# Mutating a minibinder against a Bacteroidota DUF4890 domain-containing protein

The target is a DUF4890 domain-containing protein from Bacteroidota, possibly just one domain of it: MKKLIILGAFILTAGLVSAQTQTKKVNQRQKNQTERITKGVKSGELTKKETKNLARQQRDIRRTKRAAKSDGKVTKKERAVIHSKQNAASRNIKRKKNNDRSRN

The starting minibinder is: SEEEREFIRQIRSVIRTYFPSEPDPPFILLLDELLGLEEGGDVDEDVLEDLEIDLRAARQAKDPQVQRAVEEILEIIEEFRRRLNQ

Predicted structure:
């Protein structure tokens, strides 16, 4: 009973799990960047306008990731594009947090 | 679909209930994603996982109001996920 239930759940999600493991590092960076943005807003380091701009950038990254996952396989080239966008976002978060503190 | 639109409305309703004037930063990102979904796109497992990533990040703020809102939204997501798996 229990083994059959676990196997059934595994089979149902097997395709999605495979694509998810191909973006494991992307997903971790996504979570970390969301946390950095949240912290910056709560501390006052990010303005509302800056936060909205960062949110749109994160949405573009998420859309790029989901498009890459749509056929069940994420290529090395597709991961590199996503990471490049995440690198730009990381620099943008850092820059905006530092500039906001300077102006305060 | 109408099911996806109701899903989105349910999440917006929870956020409006807890933050009637302006949402906290984690919900700014979530609301931006919902706008994108309303403009087009299916609400599939990949979308639900992205929403959950933002909610888990918001939960780390340890603000009781944020945590209550997150918990209600996670329940809405789990119910919708069950429908996807039928």
């Amino acid at each position: 009973m229990k083994k059959l239930i676990i196997l059934g759940a595994f089979i149902l999600t097997a395709g999605l799990v495979s694509a998810q493991t191909q973006t494991k590092k992307v997903n971790q960076r996504q979570k970390n960047q969301t946390e950095r943005i949240t912290k910056g807003v709560k501390s006052g380091e990010l303005t509302k306008k800056e936060t909205k701009n960062l949110a749109r950038q994160q949405r573009d990254i998420r859309r790029t990731k989901r498009a890459a996952k749509s056929d069940g396989k994420v290529t090395k080239k597709e991961r590199a594009v996503i990471h490049s966008k995440q690198n730009a976002a990381s620099r943008n978060i850092k820059r905006k947090k530092n500039n906001d503190r300077s102006r305060n | 679909s109408e099911e996806e639109r109701e899903f989105i409305r349910q999440i917006r309703s929870v956020i409006r209930t807890y933050f009637p004037s302006e949402p906290d930063p984690p919900f700014i990102l979530l609301l931006d994603e919902l706008l994108g979904l309303e403009e087009g796109g299916d609400v599939d497992e990949d979308v639900l996982e992205d929403l959950e990533i933002d909610l888990r990040a918001a939960r780390q703020a340890k603000d009781p109001q944020v945590q209550r809102a997150v918990e209600e939204i996670l329940e809405i997501i789990e119910e919708f996920r069950r429908r996807l798996n039928q």

Every structure and every effect on binding described here comes from computation, not from experiment.

1. What happens when the binder has aspartate in place of Glu22 and tyrosine in place of Asp50? Prediction: a large loss, so the starting design remains the parent sequence. Asp50, in binder helix 3, hydrogen-bonds to target Gln30 and forms salt bridges with target Lys65 and Arg66, while Glu22, in a loop, only grazes target Lys48. Tyrosine cannot make those salt bridges, but the variant has no reliable placement on the target, and neither mutation can be blamed alone.

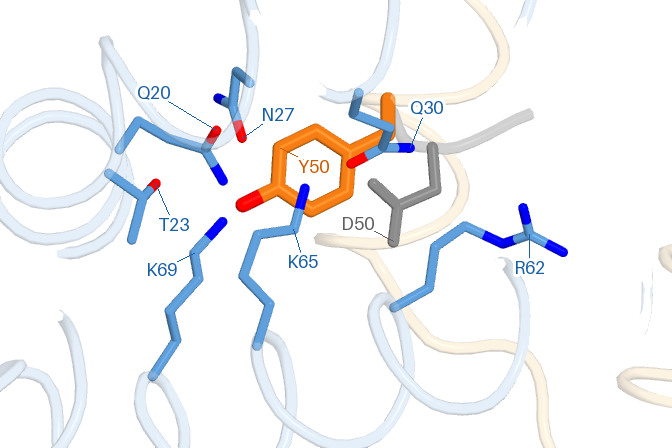
Tyrosine in place of Asp50, overlaid on the parent's pose near target Gln30, Arg62 and Lys65, with the old side chain gray, the new one orange and target residues blue. These views use one predicted model apiece and draw its polar contacts as dashes; the text counts only contacts that most of the models share.

2. How does the binder fare with leucine in place of Pro25, isoleucine in place of Pro26 and lysine in place of Ile53? Prediction: it is a far poorer predicted binder, with no trustworthy pose. The prolines, in helix 2, rest on target Val41 and Thr38. Ile53, in helix 3, lies against target Asn27, Gln30 and Lys31, so a lysine there may meet a like charge.

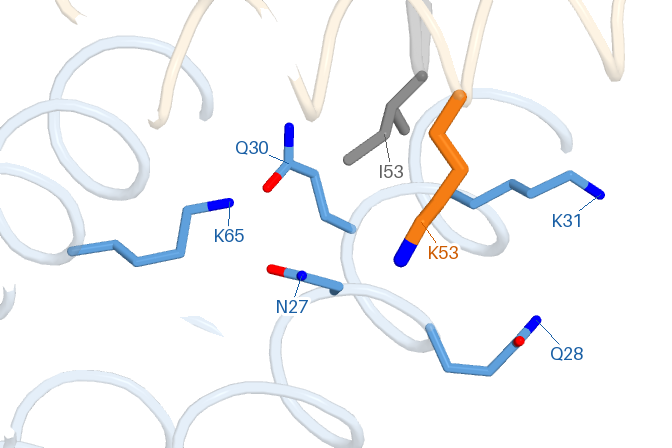
Lysine in place of Ile53, overlaid on the parent's pose near target Asn27, Gln30 and Lys31.

3. What about isoleucine in place of Val47, lysine in place of Ile53 and methionine in place of Gln60? Prediction: the variant is much less likely to bind, by the model, and its position is unresolved. Along helix 3, Val47 packs against target Arg66, and Gln60 brushes target Lys31 and Glu35. Binder Lys53 recurs from the previous variant, which makes it a suspect, although it is never tested alone.

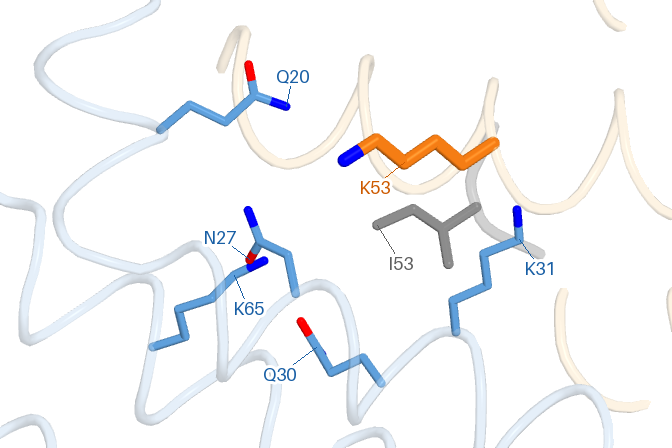
Lysine in place of Ile53, with target Asn27, Gln30 and Lys31.

4. What follows from glutamate in place of Asp32, arginine in place of Glu49 and lysine in place of Asn85? Prediction: the set is predicted to diminish binding sharply, leaving no dependable complex. Asp32, in helix 2, forms a salt bridge with target Arg59; Glu49, in helix 3, hydrogen-bonds to target Gln20; Asn85, in helix 4, hardly reaches target Leu12. Added positive charge plausibly suits this basic target badly, and the longer acid at 32 may also fit less well.

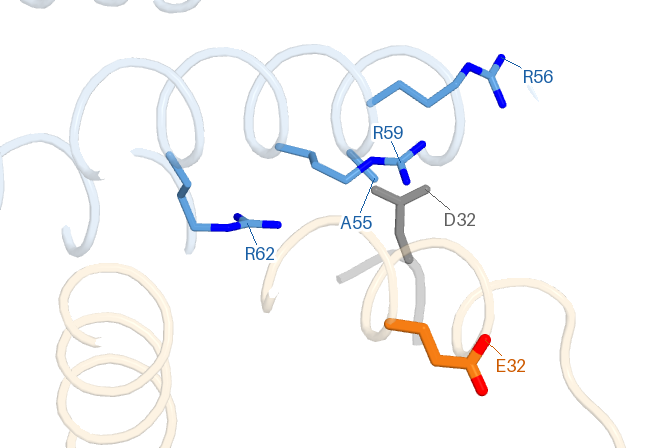
Glutamate in place of Asp32, overlaid on the parent's pose near target Ala55, Arg56 and Arg59.

5. What is the effect of arginine in place of Asp24, glutamine in place of Glu33 and glycine in place of Asp54? Prediction: a large loss, without a credible pose. Glu33, in helix 2, pairs with target Arg62 and Arg66. Asp54, in helix 3, pairs with target Arg62 too and hydrogen-bonds to target Thr34, while the loop residue Asp24 skims target Lys42. Stripping these acids probably weakens the attraction, and glycine may loosen the helix.

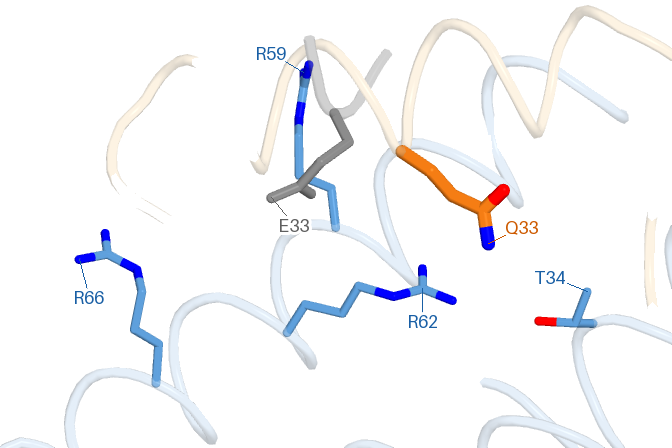
Glutamine in place of Glu33, with target Arg59, Arg62 and Arg66.

6. How does the design respond to leucine in place of Pro26 and tryptophan in place of Asp50? Prediction: it is a better predicted binder and becomes the parent sequence. Where Pro26 met target Thr38, Leu26 meets target Val41, a natural nonpolar partner that binder Pro25 largely gives up. Trp50 trades aspartate's hydrogen bond and salt bridges for packing against target Arg62 and Lys65. Binder Ile28 gains contact with target Lys48 and Lys52, and binder Asp32 with target Arg56, though binder Glu33 and Asp46 lose contacts with target Arg66. Closer packing along helix 2 may explain the gain, but the mutations are not separated.

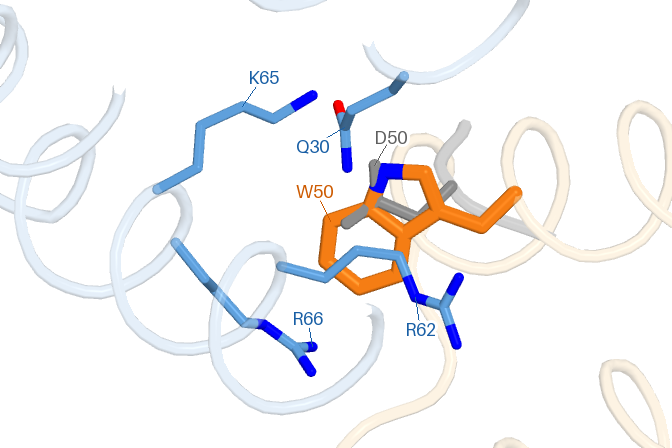
Tryptophan in place of Asp50, with target Gln30, Arg62, Lys65 and Arg66.

7. What comes of arginine in place of Leu26 and threonine in place of Asp54? Prediction: the variant is far less likely to bind, by the model, which cannot place it with confidence. Arginine puts a charge where leucine packs against target Val41, probably a poor exchange. Asp54 now only grazes target Thr34 and Arg62, but threonine still removes a negative charge and is less comfortable in a helix than many residues.

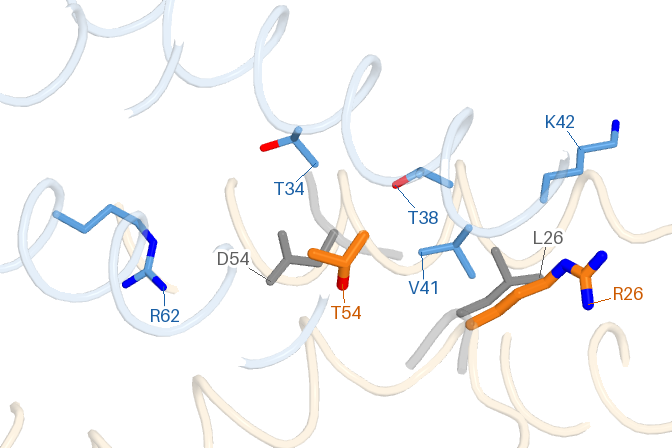
Arginine in place of Leu26 and threonine in place of Asp54, with target Thr34, Val41, Lys42 and Arg62.

8. What happens with asparagine in place of Ile28, glutamine in place of Asp46 and lysine in place of Ala61? Prediction: a steep loss, and the pose becomes uncertain. Ile28, in helix 2, packs against target Lys48, Thr51 and Lys52. In helix 3, Asp46 pairs with target Lys69, and Ala61 sits against target Lys42, with a backbone hydrogen bond. Lost nonpolar packing, a lost salt bridge and repulsion between lysines could each contribute.

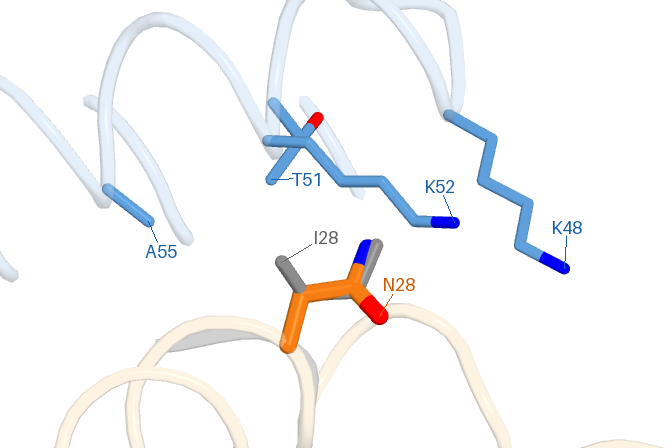
Asparagine in place of Ile28, overlaid on the parent's pose near target Lys48, Thr51 and Lys52.

9. What about alanine in place of both Pro25 and Leu26, with arginine in place of Glu33? Prediction: this is a much poorer predicted binder, with no settled pose. Pro25 contributes little direct contact by now, but alanine at 26 may be too short to reach target Val41. Arginine at 33 reverses the charge that pairs with target Arg62, so attraction probably turns to repulsion.

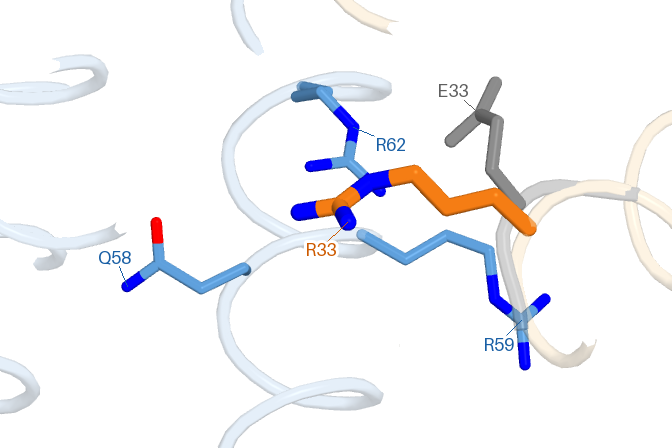
Arginine in place of Glu33, overlaid on the parent's pose near target Gln58, Arg59 and Arg62.

10. How do leucine in place of Ile28, arginine in place of Leu29 and threonine in place of Ala57 affect the design? Prediction: together they are predicted to diminish binding greatly, and no reliable complex emerges. Leu29, in helix 2, nestles against target Thr34, Ile37 and Ala55, a largely nonpolar patch that seems unsuited to arginine. The other mutations could disturb the fit of Ile28 around target Thr51 and of Ala57, in helix 3, against target Thr38.

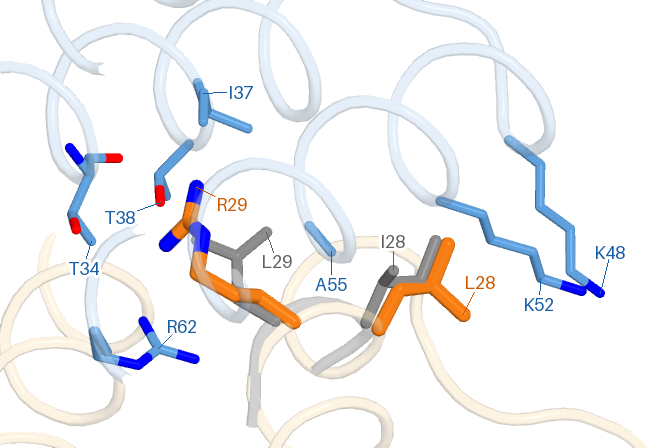
Arginine in place of Leu29 and leucine in place of Ile28, overlaid on the parent's pose near target Thr34, Ile37, Lys52 and Ala55.

11. What results from methionine in place of Asp44 and serine in place of both Ala57 and Ala61? Prediction: a large loss, with the placement left in doubt. Asp44, in a loop, forms a salt bridge with target Arg66 that methionine cannot keep. The alanines lie against target Thr38 and Lys42, and serine, being more polar and less helix-friendly, may serve less well.

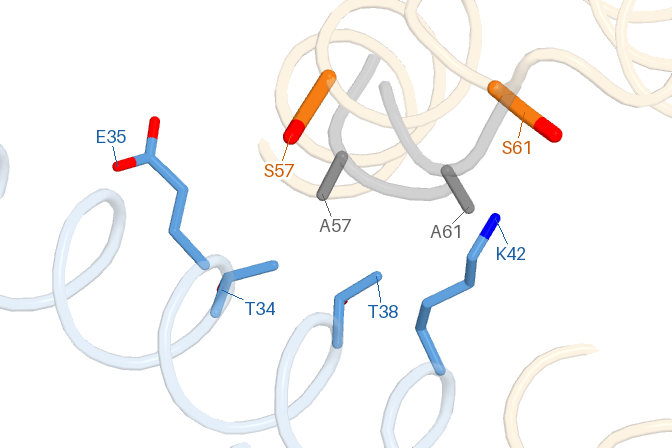
Serine in place of Ala57 and Ala61, overlaid on the parent's pose near target Thr34, Thr38 and Lys42.

12. What is the effect of lysine in place of both Glu22 and Glu33, with leucine in place of Ile28? Prediction: the variant is much less likely to bind, by the model. The salt bridges from Glu22 to target Lys48 and from Glu33 to target Arg62 vanish. Lys22 and Leu28 make no lasting contact, and Lys33 only brushes target Thr34. The binder shifts, its Leu29 reaching target Thr38 and Thr51 and its Glu49 pairing with target Lys31, while its Asp32 and Asp42 lose contacts with target arginines. The new contacts apparently cannot compensate.

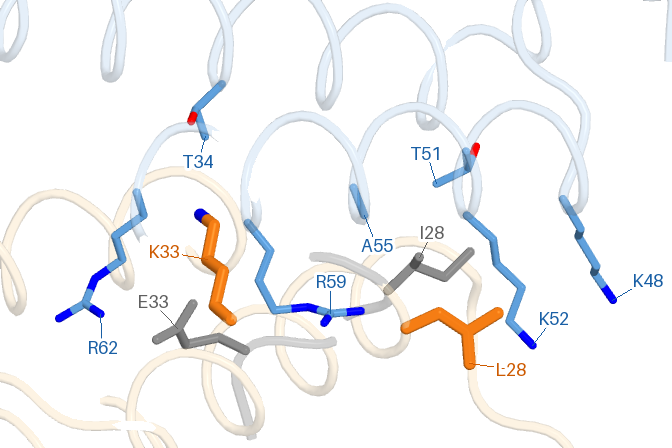
Leucine in place of Ile28 and lysine in place of Glu33, with target Thr34, Lys48, Thr51, Lys52 and Arg62.

13. What follows from serine in place of Leu29 and glutamate in place of Asp32? Prediction: a far poorer predicted binder, lacking a dependable pose. Serine is probably too small and polar to cover target Ile37 and Ala55. Asp32 packs against target Ala55, Arg56 and Arg59 and pairs with the last of these; glutamate keeps the charge but may overreach.

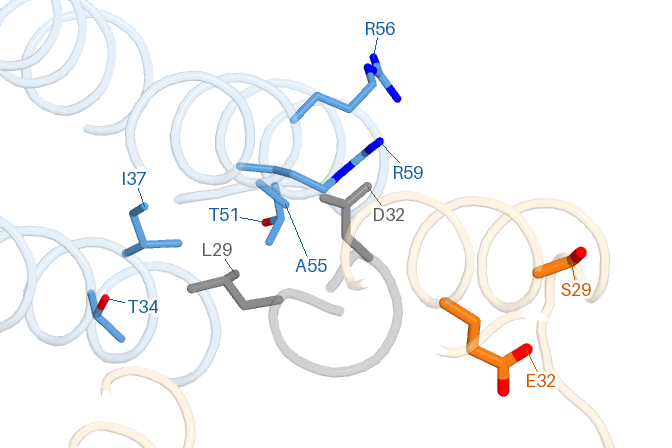
Glutamate in place of Asp32 and serine in place of Leu29, overlaid on the parent's pose near target Ile37, Ala55 and Arg59.

14. How does the binder fare with phenylalanine in place of Asp46 and aspartate in place of Lys62? Prediction: a large loss. Phe46 spreads across target Arg62, Lys65, Arg66 and Lys69, but forfeits aspartate's salt bridge to target Lys69. In a binder loop, Lys62 has no steady partner and its replacement merely grazes target Lys42. Charge pairing may matter more than broad packing at 46, though the contacts do not fully explain so big a drop.

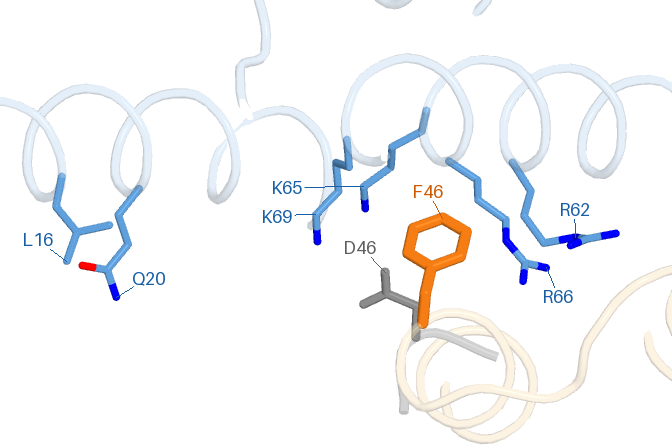
Phenylalanine in place of Asp46, with target Arg62, Lys65, Arg66 and Lys69.

15. What about methionine in place of Ile28 and glutamine in place of Asp54? Prediction: the pair is predicted to diminish binding severely, and the model finds no convincing arrangement. Flexible methionine may not reproduce isoleucine's fit against target Lys48, Thr51 and Lys52. Glutamine removes a charge near target Arg62, as the earlier mutations at 54 did, although direct contact there is slight in this parent.

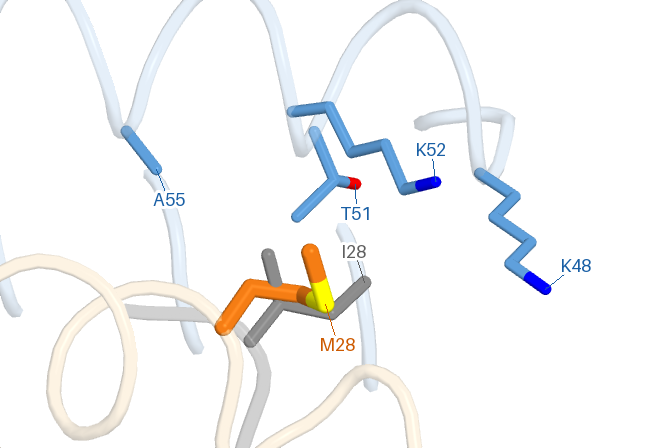
Methionine in place of Ile28, with target Lys48, Thr51, Lys52 and Ala55.

16. What comes of arginine in place of Glu22, aspartate in place of Trp50 and glutamine in place of Asn85? Prediction: a gain, and this variant becomes the parent sequence. Asp50 still packs against target Arg62, as tryptophan did, and recovers its hydrogen bond to target Gln30 and salt bridges to target Lys65 and Arg66. Binder Glu33 and Val47 engage target Arg66 as binder Asp42 and Asp44 release it, and binder Ile53 regains target Gln30. Arg22 gives up the salt bridge to target Lys48, and neither it nor Gln85 holds a steady contact. The restored acid is a plausible cause, though it is not isolated.

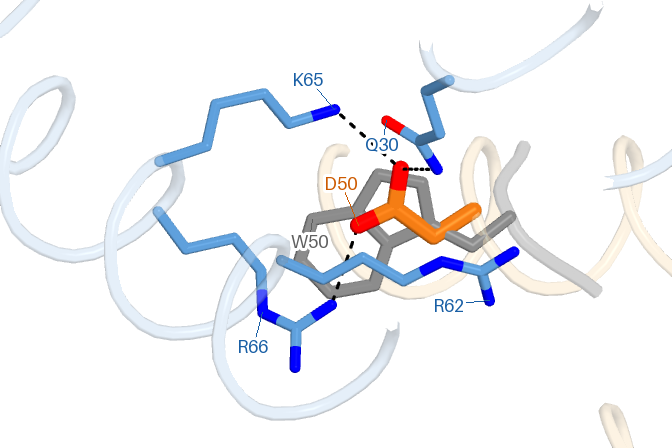
Aspartate in place of Trp50, with target Gln30, Arg62, Lys65 and Arg66.

17. What happens with valine in place of Ile28, arginine in place of Gly36 and proline in place of Ile53? Prediction: the variant is far less likely to bind, by the model, and has no reliable pose. Valine shortens the side chain lying against target Lys48, Thr51 and Lys52. Gly36, in helix 2, hydrogen-bonds through its backbone to target Arg63, which could repel an arginine. Proline may distort helix 3 where Ile53 meets target Gln30 and Thr34.

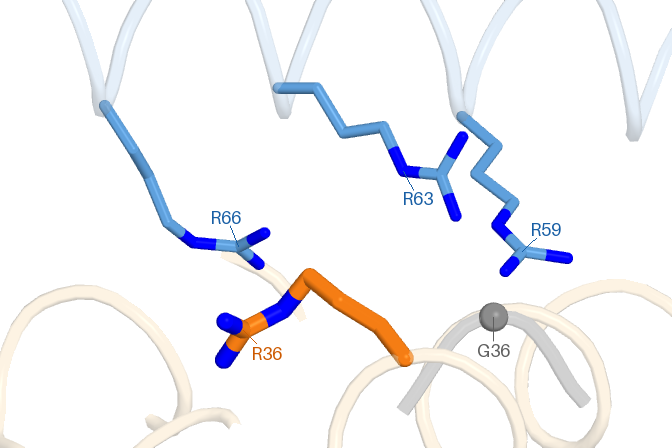
Arginine in place of Gly36, with target Arg59, Arg63 and Arg66.

The best design is variant 16, a far better predicted binder than the start, with a confidently modelled interface. It carries leucine in place of Pro26, arginine in place of Glu22 and glutamine in place of Asn85, with Asp50 restored: SEEEREFIRQIRSVIRTYFPSRPDPLFILLLDELLGLEEGGDVDEDVLEDLEIDLRAARQAKDPQVQRAVEEILEIIEEFRRRLQQ

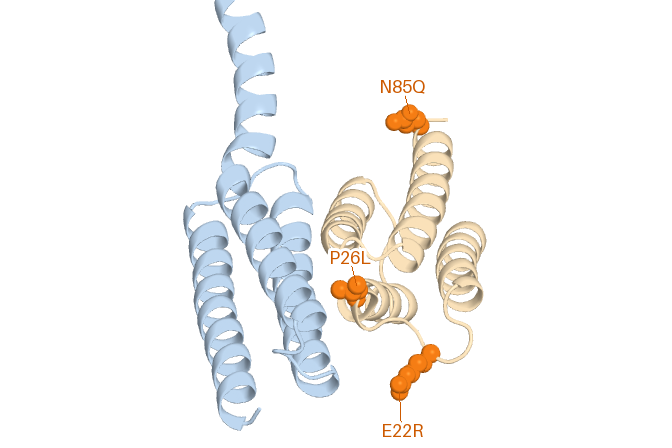
The final complex, with the target pale blue, the binder pale orange and side chains that differ from the start as orange spheres.

The predictions favor a binder that meets this basic, helical target with acids and nonpolar side chains along helices 2 and 3. Since mutations always come in groups, each preference is an inference.

Among the acids, binder Asp32 pairs with target Arg59, Glu33 with target Arg62 and Arg66, and Glu39 with target Arg59 and Arg63. Binder Asp46 pairs with target Lys69, Asp50 with target Lys65 and Arg66, and Asp54 with target Arg62. Tryptophan is tolerated at 50, but the best design has aspartate.

For packing, the predictions favor binder Leu26 against target Val41, Ile28 against target Lys48, Thr51 and Lys52, and Leu29 against target Thr34, Ile37 and Ala55. They also favor keeping binder Val47 and Ile53, and the small Gly36, Ala57 and Ala61.

They disfavor positive charge at binder positions 26, 29, 33, 36, 53 and 61, removing the acids at 33, 46 and 54, and proline within helix 3. Even conservative mutations at 28 and 32 appear only in variants with large predicted losses. Positions 22 and 85, which end without steady contacts, seem freer to vary.